Target, an Rrf2 family transcriptional regulator from a Candidatus Aminicenantes bacterium: MKIPARIRYAVRILIELGKKKREPLPLHEIEKTQRVSSKFAKQILQPLERFGLVEGRRGRGGGYCLRLEPDKITLMDIFQAMGESMHLAPCLEAVGLCPRENYCGARDVWESLERILTDYFGRTTIRDLINKEQATGPD

Starting nanobody (VHH): EVQLVESGGGLVQAGGSLGLSCSASGLDVEYYQTGWYRQAPGKQREFVARILSHGVTDYADTVKGRFTISRDNAKNTVYLQMNSLKPEDTAVYYCSSVTISHRAYWGQGTLVTVSS

Here is the predicted structure of the unmutated complex.
């Protein structure tokens, strides 16, 4: 089970935008700090903008900023904006995928874990992640 | 155990209004993508409306401007206010909550019948 790369970079970009307190962060600075191409950075930023988490501003002094306060942006929002999911076990994805489906004692445990992760990602915010970075070292 | 229980369905005349509710237990609707789907006889289930964790709403084109989704986090309940109802809105309406793995919990449905 791995967090998708698009999610990892989206989270890092949103943290940097949140530190700016509504001041736009230019695309070239995002490229530099995240060590990514312009194309890859736009592949992250465009879905976030479409979903309403960020906005682009054109012209001198332009860039990207958050459209919401950091405490209103959850990890679950980012997964939904990027069109990504996490798969825990194949037997949860559809009926009939597992030959043990009718007598597997572990399926309920995997469903409980899925809910625990959904709840955790639903309540974990960009504000929480900014605070964790400030607690562990200098920006 | 996760349960989603719809209520508020019934018979209403065209042009009328009806409010549906979805009470959830075993999950917190604030943390899930929760919404409404409907299924008319002989048709596939179709999207109606959803509400996201930050309160942004999304609607099917066929209901936009007529239907309003809302959420009360303290009551763990999602609502669908349906105005200007048409006979083509006749369907069983289902509440749905979607997990991090894109798996959906479904309610049993509530029947809405709109007579001309």
């Amino acid at each position: 089970m791995k967090i998708p790369a698009r999610i990892r970079y989206a989270v890092r970009i949103l943290i940097e935008l949140g530190k700016k307190k509504r001041e736009p962060l230019p695309l070239h600075e995002i490229e530099k700090t995240q060590r990514v191409s312009s194309k890859f950075a736009k592949q992250i930023l465009q879905p976030l903008e479409r979903f309403g988490l960020v906005e682009g501003r054109r012209g001198r002094g332009g860039g990207y900023c958050l459209r919401l306060e950091p405490d209103k942006i959850t990890l679950m929002d980012i997964f939904q904006a990027m069109g990504e999911s996490m798969h825990l076990a194949p037997c949860l994805e559809a009926v009939g995928l597992c030959p043990r489906e009718n007598y597997c004692g572990a399926r309920d445990v995997w469903e409980s874990l899925e809910r625990i992760l959904t709840d955790y990602f639903g309540r974990t915010t960009i504000r929480d992640l900014i605070n964790k970075e400030q607690a562990t070292g200098p920006d | 155990e996760v349960q989603l229980v719809e209520s508020g369905g019934g018979l209403v005349q065209a042009g009328g209004s009806l409010g549906l509710s979805c009470s959830a237990s075993g999950l917190d609707v604030e943390y899930y993508q929760t919404g409404w789907y409907r299924q008319a006889p002989g048709k596939q289930r179709e999207f109606v409306a959803r509400i996201l964790s930050h309160g942004v709403t999304d609607y099917a084109d066929t209901v936009k401007g007529r239907f309003t989704i809302s959420r009360d986090n303290a009551k763990n309940t999602v609502y669908l206010q349906m105005n200007s109802l048409k006979p083509e809105d006749t369907a069983v309406y289902y509440c749905s909550s979607v997990t991090i793995s894109h798996r959906a919990y479904w309610g049993q449905g509530t029947l809405v019948t709109v007579s001309s």

The site is largely helical. The binder's CDR1 lies against target Thr118, Asp119 and Arg123, while CDR2 meets target Phe51, Leu68 and Asp77. CDR3 covers target Glu114 and a hydrophobic patch formed by Met76, Phe79, Met86 and Phe121. Numbering runs sequentially along each chain and follows no antibody scheme. All structures and effects on binding described here are computed predictions, not laboratory measurements.

## Candidate 1

Tyr31→Val + Arg103→Lys alters two binder loops. Tyr31 in CDR1 rests against target Asp119, Gly122 and Arg123. Arg103 in CDR3 lies along target Leu92 and Glu111 and forms a salt bridge with Glu114.

The calculation strongly disfavors the pair relative to the starting design and yields no reliable complex. Valine removes a broad aromatic surface and lysine reshapes the charged group, but this candidate cannot separate their effects.

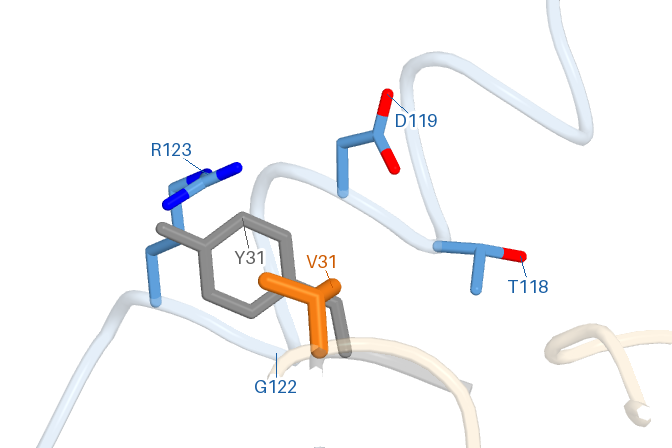
Tyr31→Val, with the old side chain gray, the new one orange, and target Thr118, Asp119, Gly122 and Arg123 blue. Only one of the repeated predictions is pictured each time, with dashes for its possible hydrogen bonds; a bond that most other predictions lack is treated as absent in the text.

## Candidate 2

Arg103→Asn + Tyr105→Gln replaces the salt-bridging arginine and a CDR3 tyrosine that grazes target Glu114 and Arg115.

Predicted affinity decreases sharply, and the binder's placement becomes uncertain. Neutral, shorter asparagine cannot form the salt bridge, a plausible cause, although the second change may contribute.

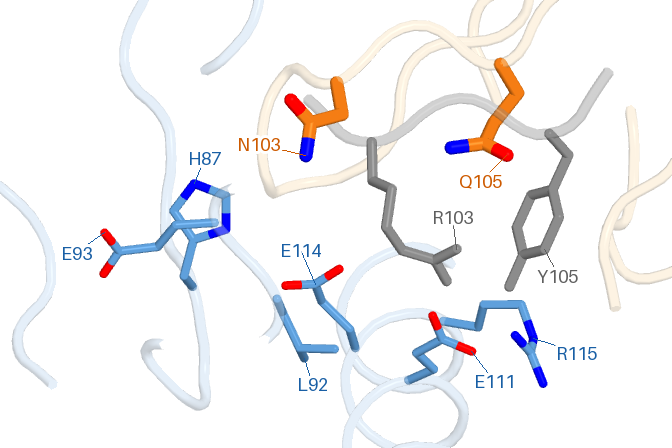
Arg103→Asn + Tyr105→Gln beside target Leu92, Glu111, Glu114 and Arg115.

## Candidate 3

Arg103→Lys now appears alone, at the position facing target Leu92, Glu111 and Glu114.

The result is a large predicted loss, with no dependable binding geometry. Positive charge alone appears insufficient: arginine's reach and its flat guanidinium group, which can donate several hydrogen bonds, probably matter. This change could by itself account for candidate 1.

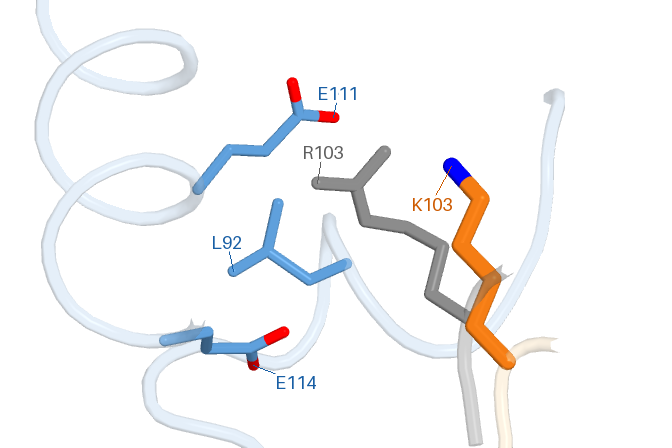
Arg103→Lys with target Leu92, Glu111 and Glu114.

## Candidate 4

Leu52→Tyr + Ser53→Thr modifies CDR2, where Leu52 contacts target Phe51 and Ser53 hydrogen-bonds to target Asp77.

The pair is predicted to boost binding and becomes the current lead. Tyr52 keeps the Phe51 contact and also reaches target Gln80, while Thr53 hydrogen-bonds to target Thr74 as well as Asp77. Either extension of the interface could supply the benefit.

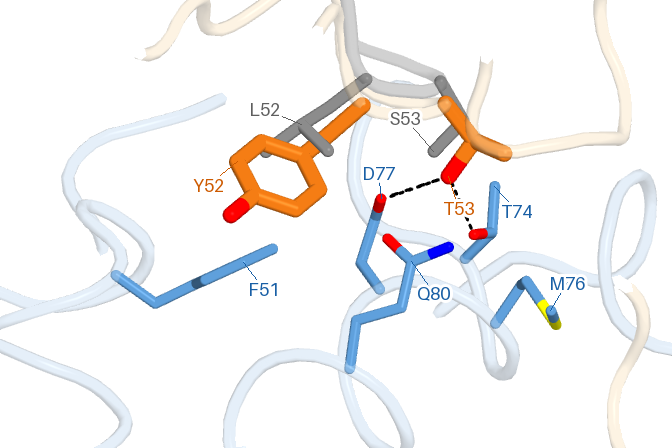
Leu52→Tyr + Ser53→Thr near target Phe51, Thr74, Asp77 and Gln80.

## Candidate 5

Thr99→Ser + Ile100→Val trims adjacent CDR3 residues. Thr99 hydrogen-bonds to target Glu114. Ile100 sits among target Met76, Phe79, Met86, Thr118 and Phe121, with its backbone hydrogen-bonded to Met86 and Thr118.

Predicted affinity decreases from the current lead. Both smaller residues retain these partners, although binder Tyr105 loses a hydrogen bond to target Glu111. Looser packing is possible, but the contacts do not identify the responsible change.

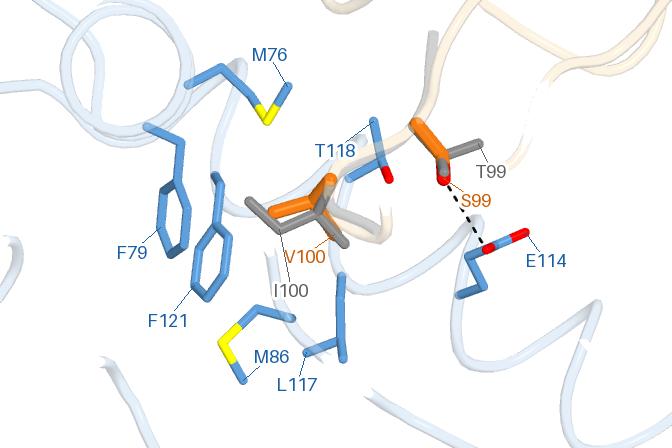
Thr99→Ser + Ile100→Val among target Met76, Phe79, Met86, Glu114, Thr118 and Phe121.

## Candidate 6

Val56→Asn replaces a CDR2 residue in marginal contact with target Phe51.

Predicted binding is essentially unchanged, and the change is not retained. Asn56 hydrogen-bonds to the Phe51 backbone, but at the interface edge this may only offset bonds to water.

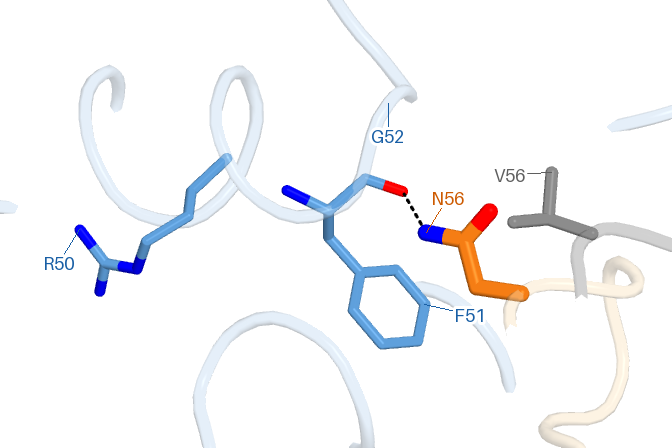
Val56→Asn next to target Arg50, Phe51 and Gly52.

## Candidate 7

Ile100→Glu + Ser101→Gly changes the binder residue in the hydrophobic patch and its neighbor, which hydrogen-bonds to target Glu114.

A large predicted loss follows, and no trustworthy complex emerges. Burying a carboxylate among methionines and phenylalanines is likely costly, and glycine also removes the serine hydroxyl.

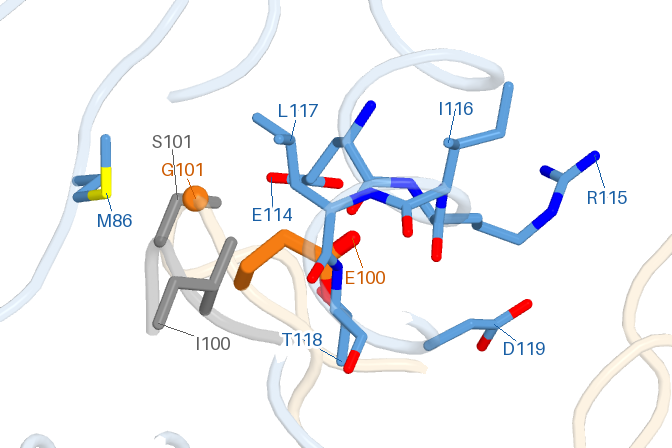
Ile100→Glu + Ser101→Gly, overlaid on the earlier design's pose, with target Met86, Glu114 and Thr118.

## Candidate 8

Tyr32→Glu + Tyr52→Arg + Ile100→Asp places a charge in each binder loop. Tyr32 contacts target Thr118 and hydrogen-bonds to Asp119, Tyr52 meets target Phe51 and Gln80, and Ile100 occupies the hydrophobic patch.

The combination is heavily disfavored by the calculation, leaving its contacts unresolved. Glu32 may repel target Asp119, and Asp100 would bring charge into nonpolar surroundings, but no change is isolated.

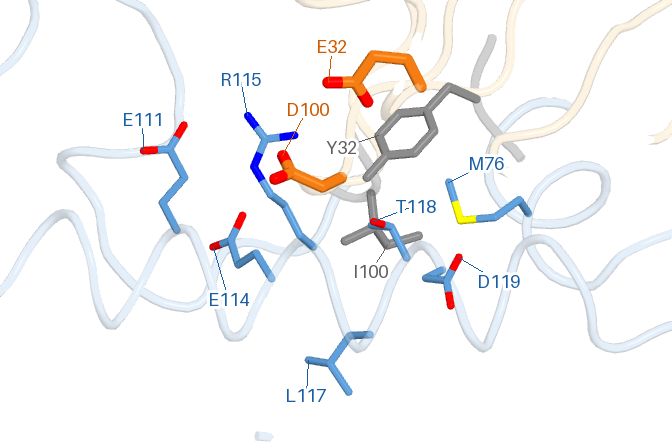
Tyr32→Glu + Ile100→Asp with target Met76, Glu114, Thr118 and Asp119.

## Candidate 9

Tyr32→Arg + His54→Phe + His102→Asp also spans the three loops. Tyr32 meets target Thr118 and Asp119, His54 lies against target Phe51, Leu53, Leu68 and Asp77, and His102 touches target Ser85.

These changes are predicted to diminish binding. Arg32 gains a salt bridge to Asp119, but Phe54 lies instead against target Asp71, Lys72, Thr74 and Thr125, and Asp102 scarcely reaches Ser85. Binder Tyr31 and Tyr105 also lose contacts, suggesting a shift in binding geometry that outweighs the new charge pair.

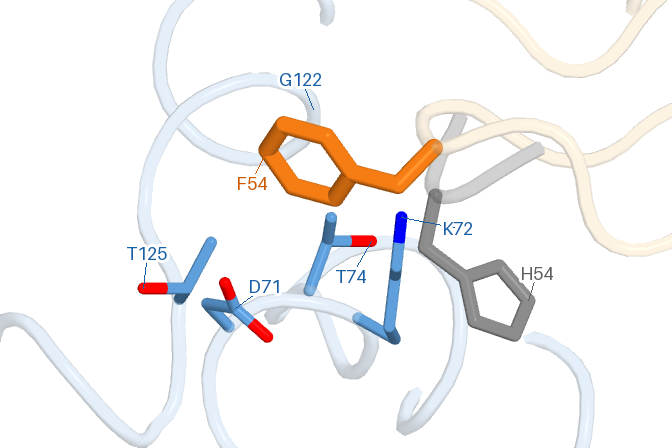
His54→Phe, with the old binder overlaid on the new pose, near target Asp71, Lys72, Thr74 and Thr125.

## Candidate 10

His102→Gly removes the CDR3 side chain that rests on target Ser85.

The calculation shows no clear preference, so the current lead stands. Gly102 only brushes Ser85, which suggests that the histidine contact contributes little.

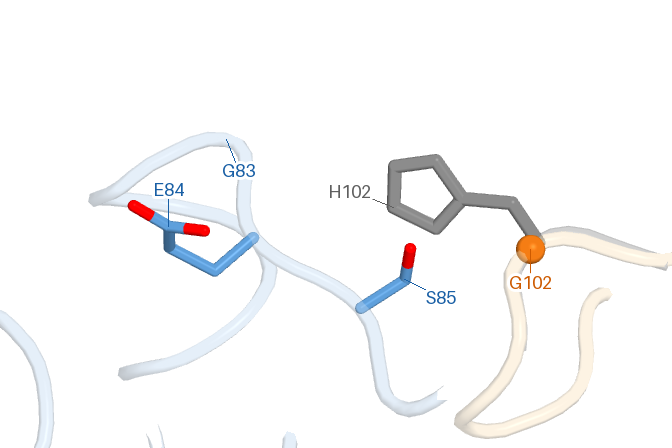
His102→Gly beside target Gly83, Glu84 and Ser85.

## Candidate 11

His54→Ile alters the CDR2 residue that contacts target Phe51, Leu53 and Leu68 and bonds through its backbone to Asp77.

Predicted affinity increases, making this the current lead. Ile54 keeps the same partners, while binder Thr53 gains contact with target Gln80 and binder Tyr105 loses its bond to target Glu111. A compact aliphatic group probably suits this nonpolar cluster better than a polar imidazole.

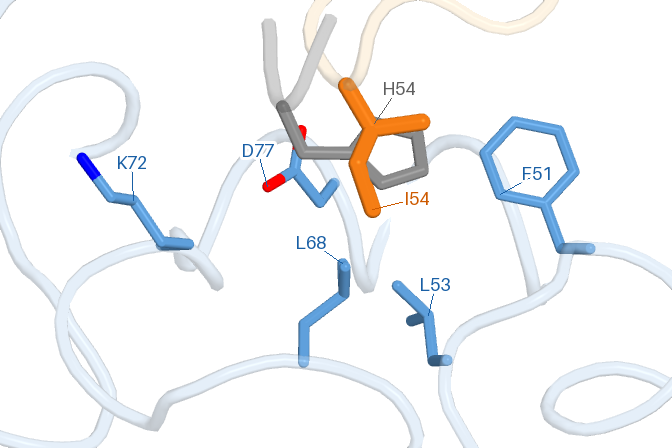
His54→Ile among target Phe51, Leu53, Leu68 and Asp77.

## Candidate 12

Thr34→Asn + Ile100→Val + His102→Gly combines CDR1 and CDR3 changes. Thr34 has no persistent target contact, Ile100 sits in the hydrophobic patch, and His102 touches target Ser85.

The set is favored by the calculation, and all three changes enter the current lead. Val100 preserves the patch contacts and backbone bonds, Gly102 only skims Ser85, and Asn34 finds no steady target partner. These contacts do not explain the predicted gain. Because Val100 also appears in candidate 5, its value cannot be judged apart from the accompanying changes.

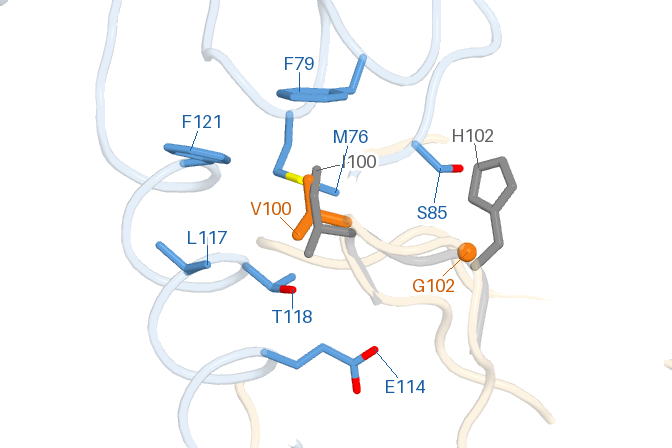
Ile100→Val + His102→Gly with target Met76, Phe79, Ser85, Thr118 and Phe121.

## Candidate 13

Tyr52→Ile exchanges the CDR2 ring that lies against target Phe51 and Gln80.

The outcome is a predicted loss. Ile52 touches the same residues, so the difference may lie in contact quality, with a flat ring covering them better than a branched chain.

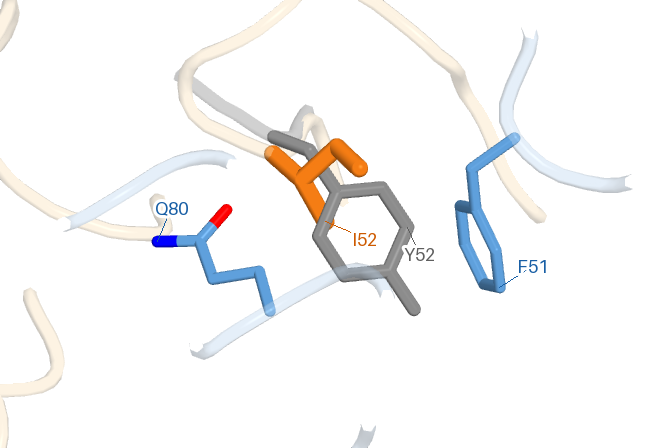
Tyr52→Ile against target Phe51 and Gln80.

## Candidate 14

Tyr32→Trp + Val100→Gly + Ser101→Ala affects the binder residues facing target Asp119, the hydrophobic patch and Glu114, respectively.

Binding is predicted to diminish greatly, and the binder cannot be placed with confidence. Glycine would leave the patch unfilled, while tryptophan and alanine each lack the original hydroxyl. Any of these may contribute.

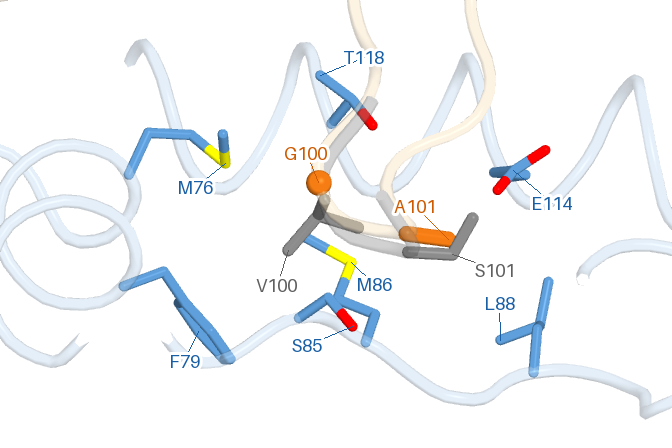
Val100→Gly + Ser101→Ala near target Met76, Phe79, Met86, Glu114 and Thr118.

## Candidate 15

Tyr32→Gln + Arg103→Asp replaces the tyrosine at target Thr118 and Asp119 together with the arginine paired with target Glu114. In the current lead, Arg103 also bonds to the backbone of target Leu92 and lies near the like-charged target Arg107.

Predicted affinity decreases steeply, with no credible bound arrangement. Aspartate would set a negative charge against Glu114, consistent with the other Arg103 replacements, though the effect of Gln32 is unknown.

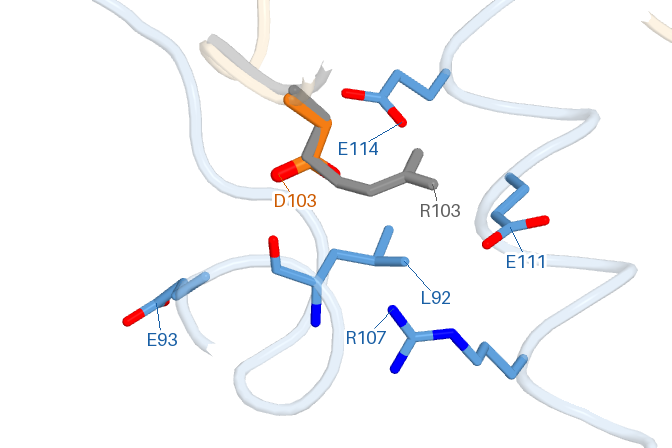
Arg103→Asp with target Leu92, Arg107, Glu111 and Glu114.

## Candidate 16

Thr99→Ile changes a CDR3 residue that both touches and hydrogen-bonds to target Glu114.

This single change is strongly disfavored by the calculation, and no reliable complex results. Isoleucine substitutes nonpolar bulk for the hydroxyl, probably removing the bond and crowding the carboxylate.

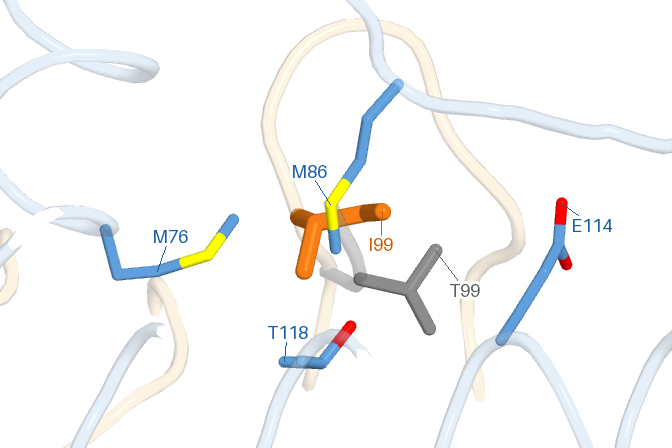
Thr99→Ile beside target Met76, Met86, Glu114 and Thr118.

## Final design and target preferences

The best design overall is candidate 12: EVQLVESGGGLVQAGGSLGLSCSASGLDVEYYQNGWYRQAPGKQREFVARIYTIGVTDYADTVKGRFTISRDNAKNTVYLQMNSLKPEDTAVYYCSSVTVSGRAYWGQGTLVTVSS

It carries Thr34→Asn + Leu52→Tyr + Ser53→Thr + His54→Ile + Ile100→Val + His102→Gly, with a confidently modelled interface and a large predicted gain over the start.

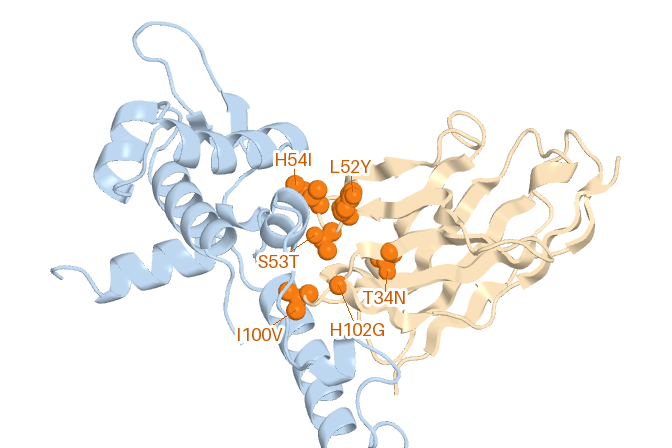
The whole final complex, with the target pale blue, the binder pale orange and side chains that differ from the start as orange spheres.

The predictions favor a CDR3 that places a branched hydrophobic residue, valine or isoleucine, at position 100 in the target's methionine and phenylalanine patch. Around target Glu114 they favor the hydroxyls of binder Thr99 and Ser101 and the guanidinium of Arg103, with single changes supporting positions 99 and 103.

In CDR2, the preferred combination is aromatic Tyr52 against target Phe51 and Gln80, hydrogen-bonding Thr53 at target Asp77, and aliphatic Ile54 beside target Leu53 and Leu68. Binder Tyr31 and Tyr32 cover the area around target Asp119, although neither is varied alone. Binder positions 56 and 102 appear more tolerant.

The calculations argue against replacing Arg103, even with lysine, and against isoleucine at 52 or 99. Acidic residues or glycine at 100 also look best avoided, though that evidence comes only from combined changes.